The target is dynein light chain from Trichinella, a small subunit of the dynein motor complex. The site spans several beta strands, their adjoining loops and a neighbouring helix.

Target sequence: MSDHLEKFEKSLSEKYSRNVVILCQEMPNRYVALAVHVAAKGINRELPMEKIVDRIVEACTRAKGHSHWNCIAAPRFGFDVSYAEEYMLQFKIDNHSFLLFRTKEKCGNGEEE

The starting binder is a nanobody with no reliably predicted pose: QVQLVETGGGLVQAGGSLRLSCAASGRTLSNYNIAWFRQAPGTEREFVALILSNGIKVYADSVKGRFVISRDNDKNMAYLQMNSLKSEDTAIYYCGAIDSGDRRFIIASGGISYWGQGTQVTVSS

Backbone model:
């Protein structure tokens, strides 16, 4: 696991010529690659962080419809999430920190059992 | 329009604890994600903690394990329990609200829809 993650992380860093660090990955590599691609391209274009986050969410929504995707970004900070969601990714590109996760839908459990 | 008022700041010795409160009026907090930011003199506002409307909590690494964010939607309140305080925690603390229907959460100050006026926390050695 860590060996495969390190190799994947290095390939992403080389592809975008940036320091890509994957801190926690609980989603398939194709979504990780998609999120990193969108983030790195936005950073290269010097887009506002709000626009970058929006693009990540849009791309993930296209790739996995019927999902509530959330993306949080901040410069110069790390994150810790109190709950595990179904799909979660925590990554950094240089000094930009991202947390991407899929929110559990409330269907099926109206009240807490 | 939601209005936010922070309370609970003050002077505390290092290692001590404080509990900040964020009282909302005008609209219920149940449809909002609530964040705490802080700002020390000469610095930018920095993210401290976030609680989503569904209860998911996010913390900055600098406060992980020491601070606990919570909310009470019935009382229209959000809270920040600050434990094991350090001198570097000295700052003005602001609560902010983000409409929970907005699925793009920006933890830079520009993503917050509504701000409180702040409460001072001073940690003495």
């Amino acid at each position: 696991m860590s060996d495969h993650l390190e190799k994947f992380e290095k390939s992403l860093s080389e592809k975008y010529s940036r320091n890509v660090v994957i801190l926690c990955q609980e989603m398939p590599n194709r979504y990780v690659a998609l999120a990193v691609h969108v983030a790195a391209k936005g950073i290269n274009r010097e887009l506002p962080m709000e626009k970058i986050v929006d693009r990540i969410v849009e791309a993930c929504t296209r790739a996995k419809g019927h999902s509530h995707w959330n993306c949080i970004a901040a410069p110069r900070f790390g994150f810790d999430v109190s709950y595990a969601e179904e799909y979660m990714l925590q990554f950094k590109i240089d000094n930009h920190s991202f947390l991407l996760f899929r929110t559990k839908e409330k269907c099926g459990n109206g009240e807490e059992e | 329009q939601v209005q936010l008022v922070e309370t609970g700041g003050g002077l505390v010795q290092a290692g001590g604890s404080l509990r900040l409160s964020c009282a909302a009026s005008g609209r219920t907090l149940s449809n909002y994600n609530i964040a705490w930011f802080r700002q020390a003199p000469g610095t930018e506002r920095e993210f401290v903690a976030l609680i989503l409307s569904n209860g998911i909590k996010v913390y900055a690494d600098s406060v992980k394990g020491r601070f606990v964010i919570s909310r009470d939607n019935d009382k229209n309140m959000a809270y920040l329990q600050m434990n094991s305080l350090k001198s570097e925690d000295t700052a003005i603390y602001y609560c902010g609200a983000i409409d929970s229907g907005d699925r793009r959460f920006i933890i830079a100050s520009g993503g917050i829809s509504y701000w409180g006026q702040g409460t001072q926390v001073t940690v003495s050695s």

All structures and outcomes here are computed, and none has been checked by experiment. Residues are numbered sequentially along each chain, not by an antibody scheme.

## Mutant 1

What do I56P in the binder's CDR2 loop and R104K in its CDR3 loop do, when neither old residue has defined contacts?

Predicted binding is about unchanged, so the start remains the running best. P56 rests on target Y83 and K104 on target V57, without evident benefit.

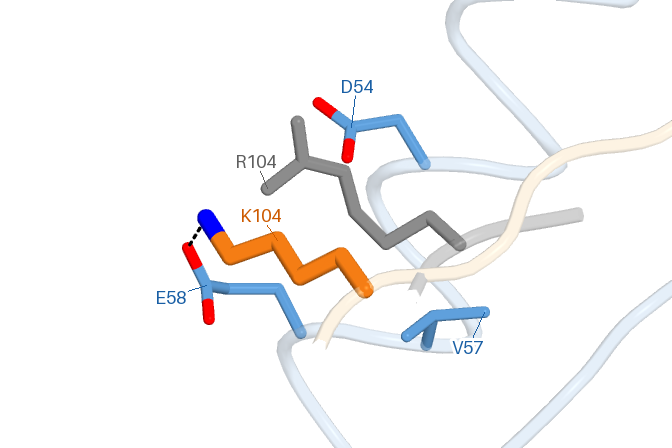
R104K near target D54, V57 and E58, with the old binder overlaid on the new pose (old side chain gray, new orange, target blue). Throughout, dashed lines are the polar contacts of just the one model drawn; the text follows the consensus of the predictions, so the two can differ.

## Mutant 2

How does the same unplaced binder respond to G55F and V58R in CDR2?

Predicted affinity falls. The mutant cannot be placed reliably either, so contacts offer no explanation.

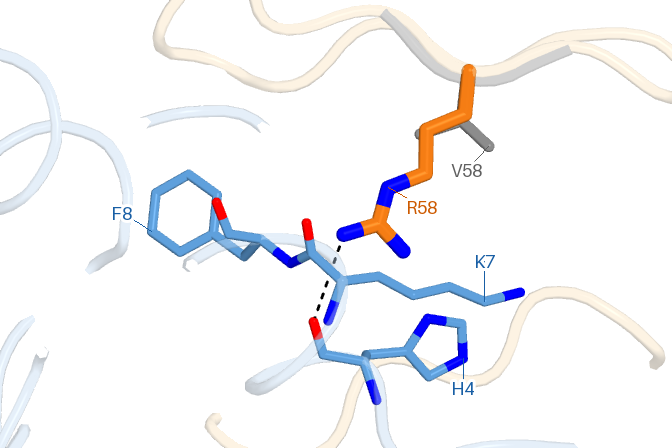
V58R near target H4, K7 and F8, with the old binder overlaid on the new pose.

## Mutant 3

What about Y59R in CDR2 with R103Q and I107L in CDR3, again at positions without defined contacts?

The modelled interface improves, making this the running best. R59 forms a salt bridge with target D80. Q103 lies against target V57 and hydrogen-bonds to the W69 backbone, while L107 nestles among target I72, A74 and F77. The backbones of Q103 and L107 bond to target C71 and A73, suggesting strand-like pairing, though no swap can be credited alone.

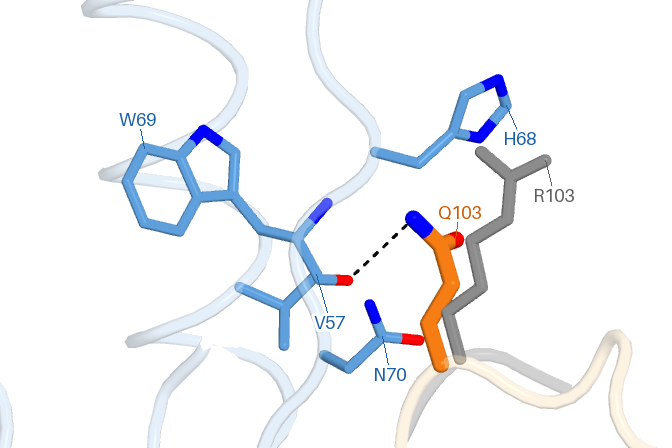
R103Q beside target V57, H68, W69 and N70.

## Mutant 4

Binder R104 lies along target V53 and V57 and salt-bridges D54, while I106 touches target M49, E50 and V53. What follows from R104V with I106R?

The pair is predicted to impair binding, and the pose becomes uncertain. Losing the salt bridge or crowding the helix with a long, charged side chain could be responsible.

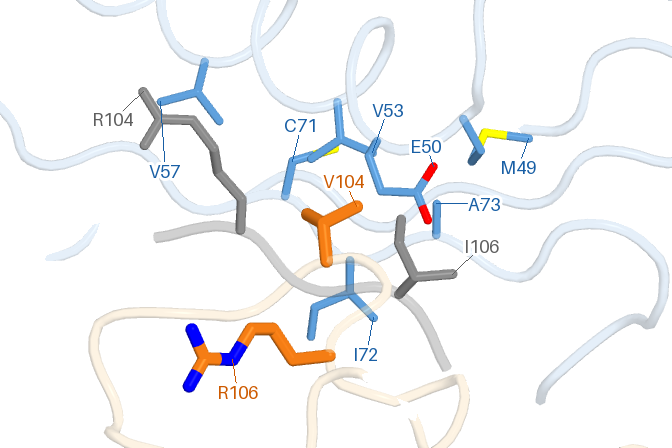
R104V and I106R overlaid on the earlier pose, near target M49, E50, V53 and V57.

## Mutant 5

Binder N54 only grazes target Y83, F101 and T103. Does N54S matter?

The mutant is a poorer predicted binder and has no dependable pose. Such faint contacts do not explain the loss.

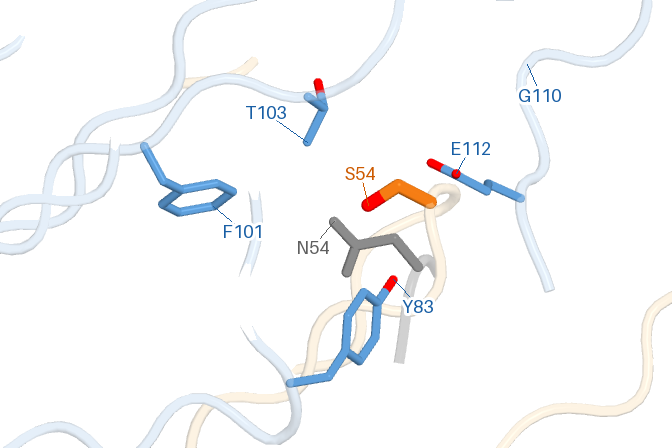
N54S near target Y83, F101 and T103.

## Mutant 6

Binder R59 rests against target D80 in a salt bridge. What does R59P do?

It is predicted to destabilize the complex, and the binder's placement becomes unclear. Proline removes both the charge and the backbone NH, either of which may matter beside D80.

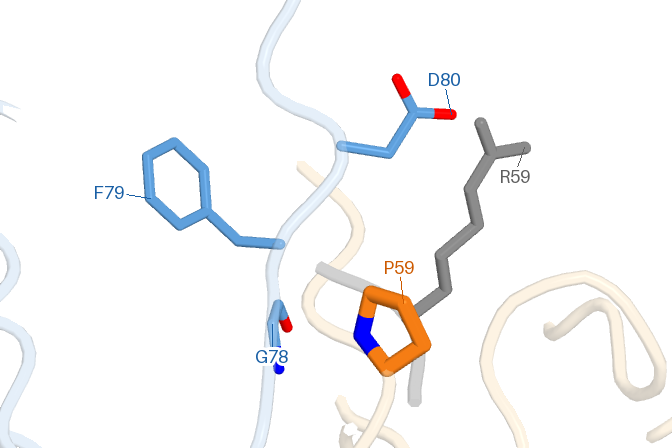
R59P beside target G78, F79 and D80.

## Mutant 7

What happens when I106V shortens the binder side chain that meets target M49, E50 and V53?

The modelled interface deteriorates. V106 keeps those neighbours and binder R59 reaches target G78, but Q103 loses its hydrogen bond to target W69. A small shift of CDR3 may be the cost in this setting.

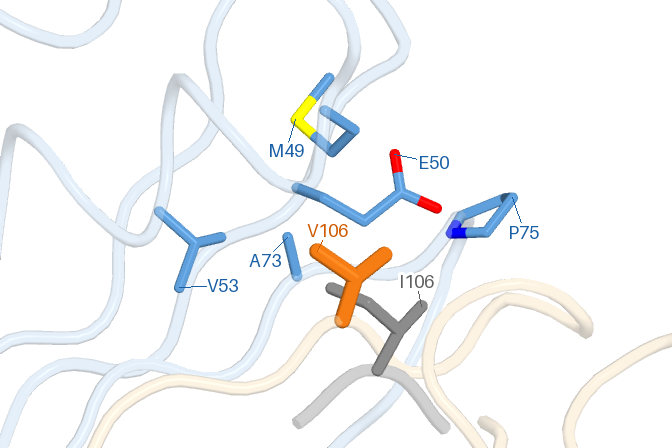
I106V among target M49, E50, V53 and P75.

## Mutant 8

Binder N54 skims target Y83, F101 and T103, D102 skims target N70, and R104 salt-bridges target D54. How do N54L, D102H and R104Y fare together?

Predicted affinity falls. L54 and H102 remain peripheral, and Y104 covers the helix without the salt bridge. Binder R59 gains target G78, while Q103 loses its bond to target W69. The missing polar contacts are a plausible cause.

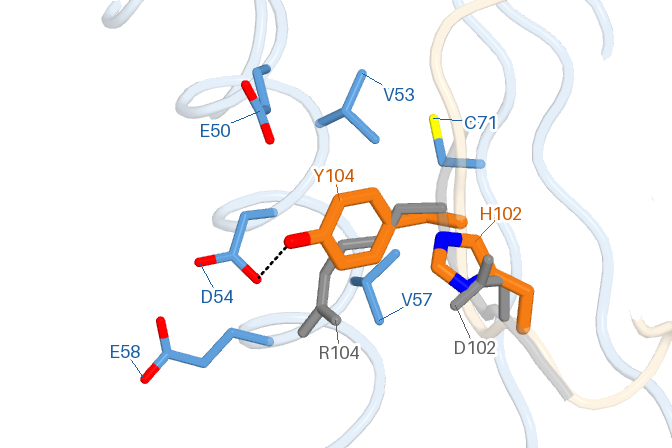
R104Y and D102H, with target V53, D54, V57 and C71.

## Mutant 9

Binder V58 sits against target F79. What does V58R do on its own?

It is predicted to impair binding severely, leaving no trustworthy pose. A long, charged side chain probably fits badly where valine met an aromatic ring.

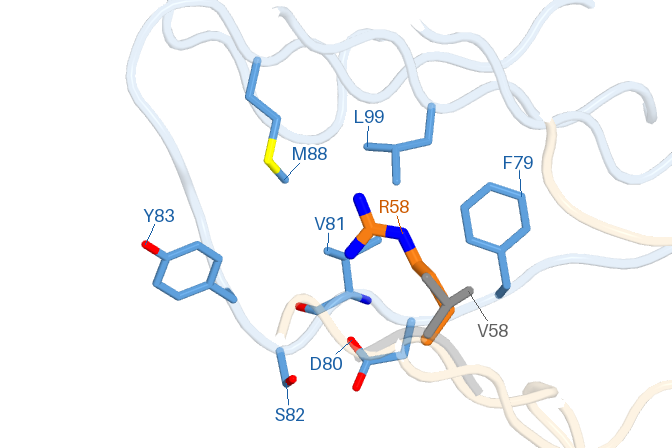
V58R overlaid on the earlier pose, near target F79, D80 and V81.

## Mutant 10

Binder F105 touches target I72 and pairs its backbone with C71 and A73. What comes of F105I?

Predicted affinity rises, and the swap joins the running best. I105 keeps those contacts, while binder I56, K57 and L107 gain packing against target E85, S82 and A73, respectively. Beta-branched isoleucine favors extended backbones and may help the loops settle.

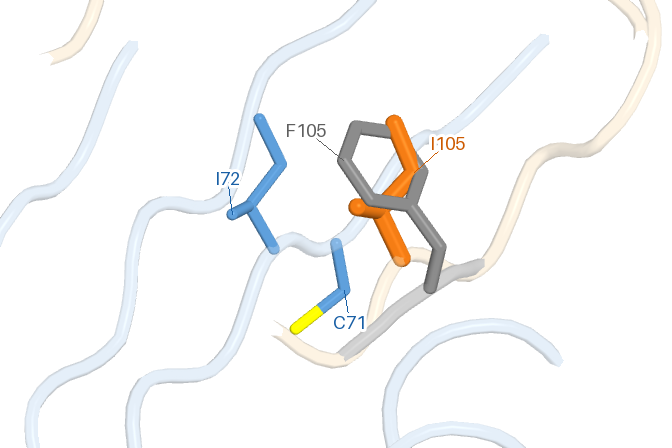
F105I beside target C71 and I72.

## Mutant 11

Binder R104 meets target V53, D54 and V57, and I106 meets target M49, E50, V53 and P75. What if R104T and I106V come together?

The pair is predicted to stabilize the complex, and both swaps are carried forward. T104 still touches V53 and V57 and replaces the D54 salt bridge with a hydrogen bond, while V106 lets go of V53. Since I106V alone was unfavorable earlier, its effect may depend on T104 or I105, or threonine may outweigh its cost.

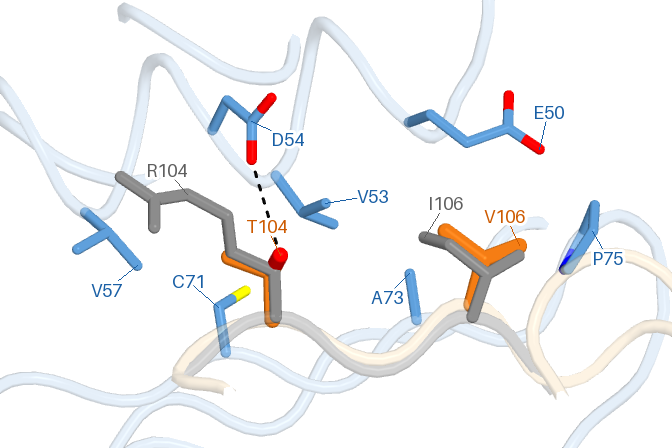
R104T and I106V near target E50, V53, D54, V57 and P75.

## Mutant 12

Binder G55 hardly reaches target S82. Does adding a side chain with G55V change things?

Predicted affinity holds about level, and the swap is not kept. V55 meets target Y83 as binder K57 loses its packing on S82, perhaps an even trade.

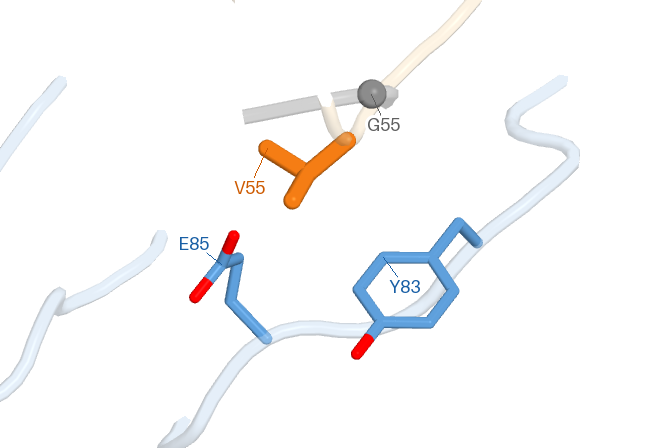
G55V near target Y83 and E85.

## Mutant 13

Binder N54 brushes target E85, F101 and T103, R59 bonds to target D80, and V106 touches target M49, E50 and P75. What do N54V, R59Q and V106R do?

The modelled interface deteriorates sharply. V54 has no lasting contact, Q59 loses the salt bridge and backbone bond to D80, and binder K57 no longer packs against target S82. R106 gains a salt bridge with E50, apparently too little to compensate.

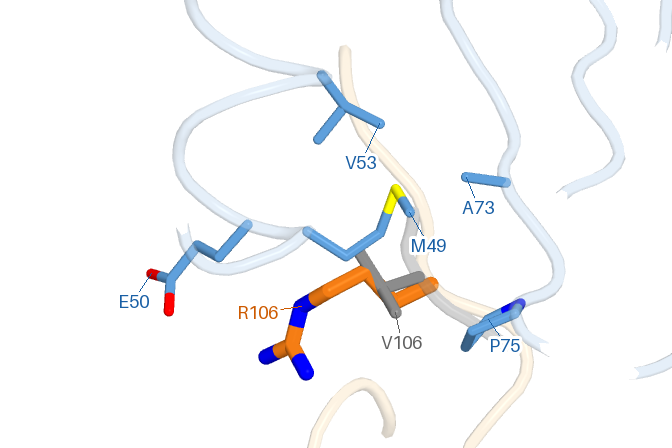
V106R among target M49, E50, V53 and P75.

## Mutant 14

Binder K57 leans on target S82 and hydrogen-bonds to it through the backbone. What is the effect of K57A?

This is a better predicted binder and becomes the running best. A57 gives up the packing but keeps the hydrogen bonds, suggesting that the backbone is what counts here. No new contact explains the gain.

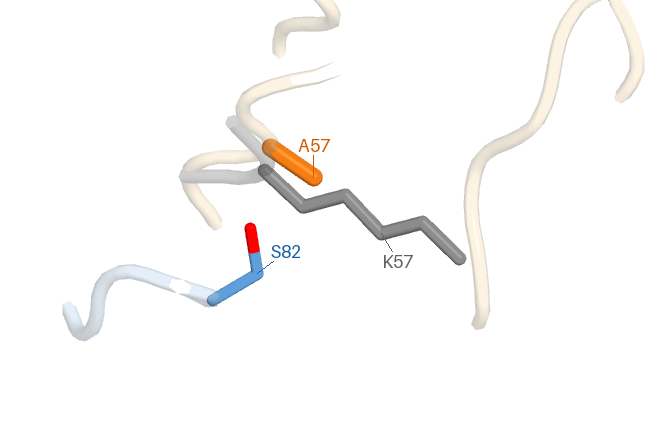
K57A beside target S82.

## Mutant 15

Binder L52 touches target I72 and F101, I56 touches target Y83 and F101, and T104 meets target V53, D54 and V57. How do L52G, I56F and T104I fare?

Predicted affinity falls steeply. G52 loses steady contact, F56 adds I72, and I104 leaves the helix for target N70 and I72. Lost leucine packing and the broken D54 hydrogen bond may both contribute.

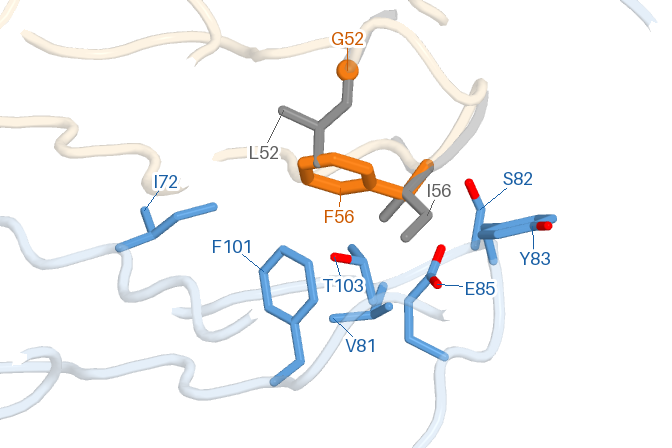
I56F and L52G near target I72, Y83 and F101.

## Mutant 16

Binder L107 lies among target I72, A73, A74, F77 and F79. What does L107Y do there?

It is predicted to destabilize the complex greatly. Y107 trades I72, F77 and F79 for target M49 and E50 and loses its backbone bond to A73. Other contacts rearrange, with binder L52 leaving I72 and Q103 losing its bond to target W69. Tyrosine is probably too large or polar for this hydrophobic patch.

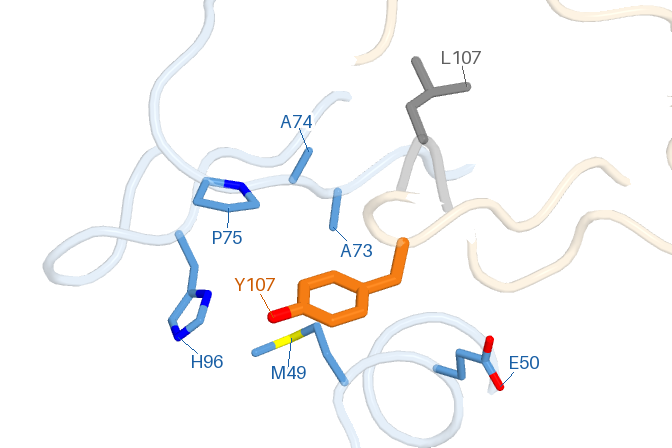
L107Y near target M49, E50, A73 and A74, with the old binder overlaid on the new pose.

## Mutant 17

Binder G55 lightly brushes target S82 and Y83, and V58 rests on target F79. What results from G55F with V58G?

The mutant is a poorer predicted binder. F55 finds no steady partner, and G58 only skims the target. Despite new packing by binder L50 and V106, backbone bonds from A57 to target S82 and from D61 to target G78 disappear. Glycine at 58 may loosen this stretch.

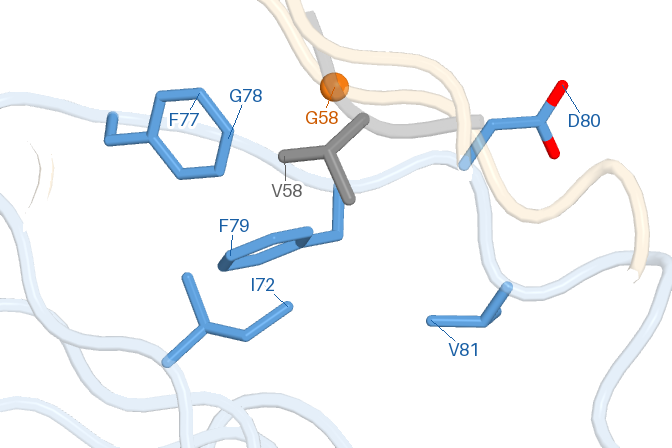
V58G near target F77, G78, F79 and D80.

## The overall best

Which design comes out ahead? Mutant 14 is a far better predicted binder than the start and has a confidently modelled interface. It carries K57A, Y59R, R103Q, R104T, F105I, I106V and I107L.

Its sequence: QVQLVETGGGLVQAGGSLRLSCAASGRTLSNYNIAWFRQAPGTEREFVALILSNGIAVRADSVKGRFVISRDNDKNMAYLQMNSLKSEDTAIYYCGAIDSGDQTIVLASGGISYWGQGTQVTVSS

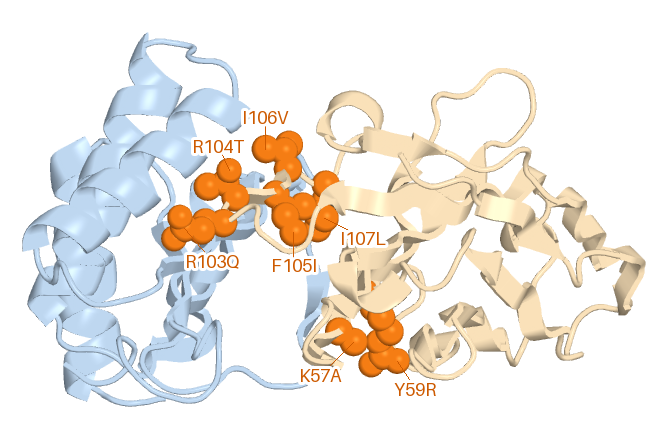
The whole final complex, with the target pale blue, the binder pale orange and side chains that differ from the start as orange spheres.

## What this target wants

The predictions favor backbone pairing along both sides of the site. Binder positions 103, 105 and 107 bond to target C71 and A73, while 57, 59 and 61 bond to target S82, D80 and G78. Within these stretches, isoleucine is preferred to phenylalanine at 105, and alanine to lysine at 57.

They also favor medium-sized aliphatic side chains on the target's hydrophobic surface: binder L107 against I72, F77 and F79, binder V58 against F79, and binder L52 and I56 around F101. The preferred polar contacts are binder R59 with target D80, Q103 with the target W69 backbone, and T104 with target D54. Valine at 106 is favored only in the design that also has T104 and I105.

The clearest things to avoid in the binder are arginine at 58 and tyrosine at 107, followed by proline at 59 and serine at 54. Glycine at 52 or 58, arginine at 106 and residues at 104 that give up the polar contact with target D54 also look unfavorable in the models, though that evidence comes only from combined swaps.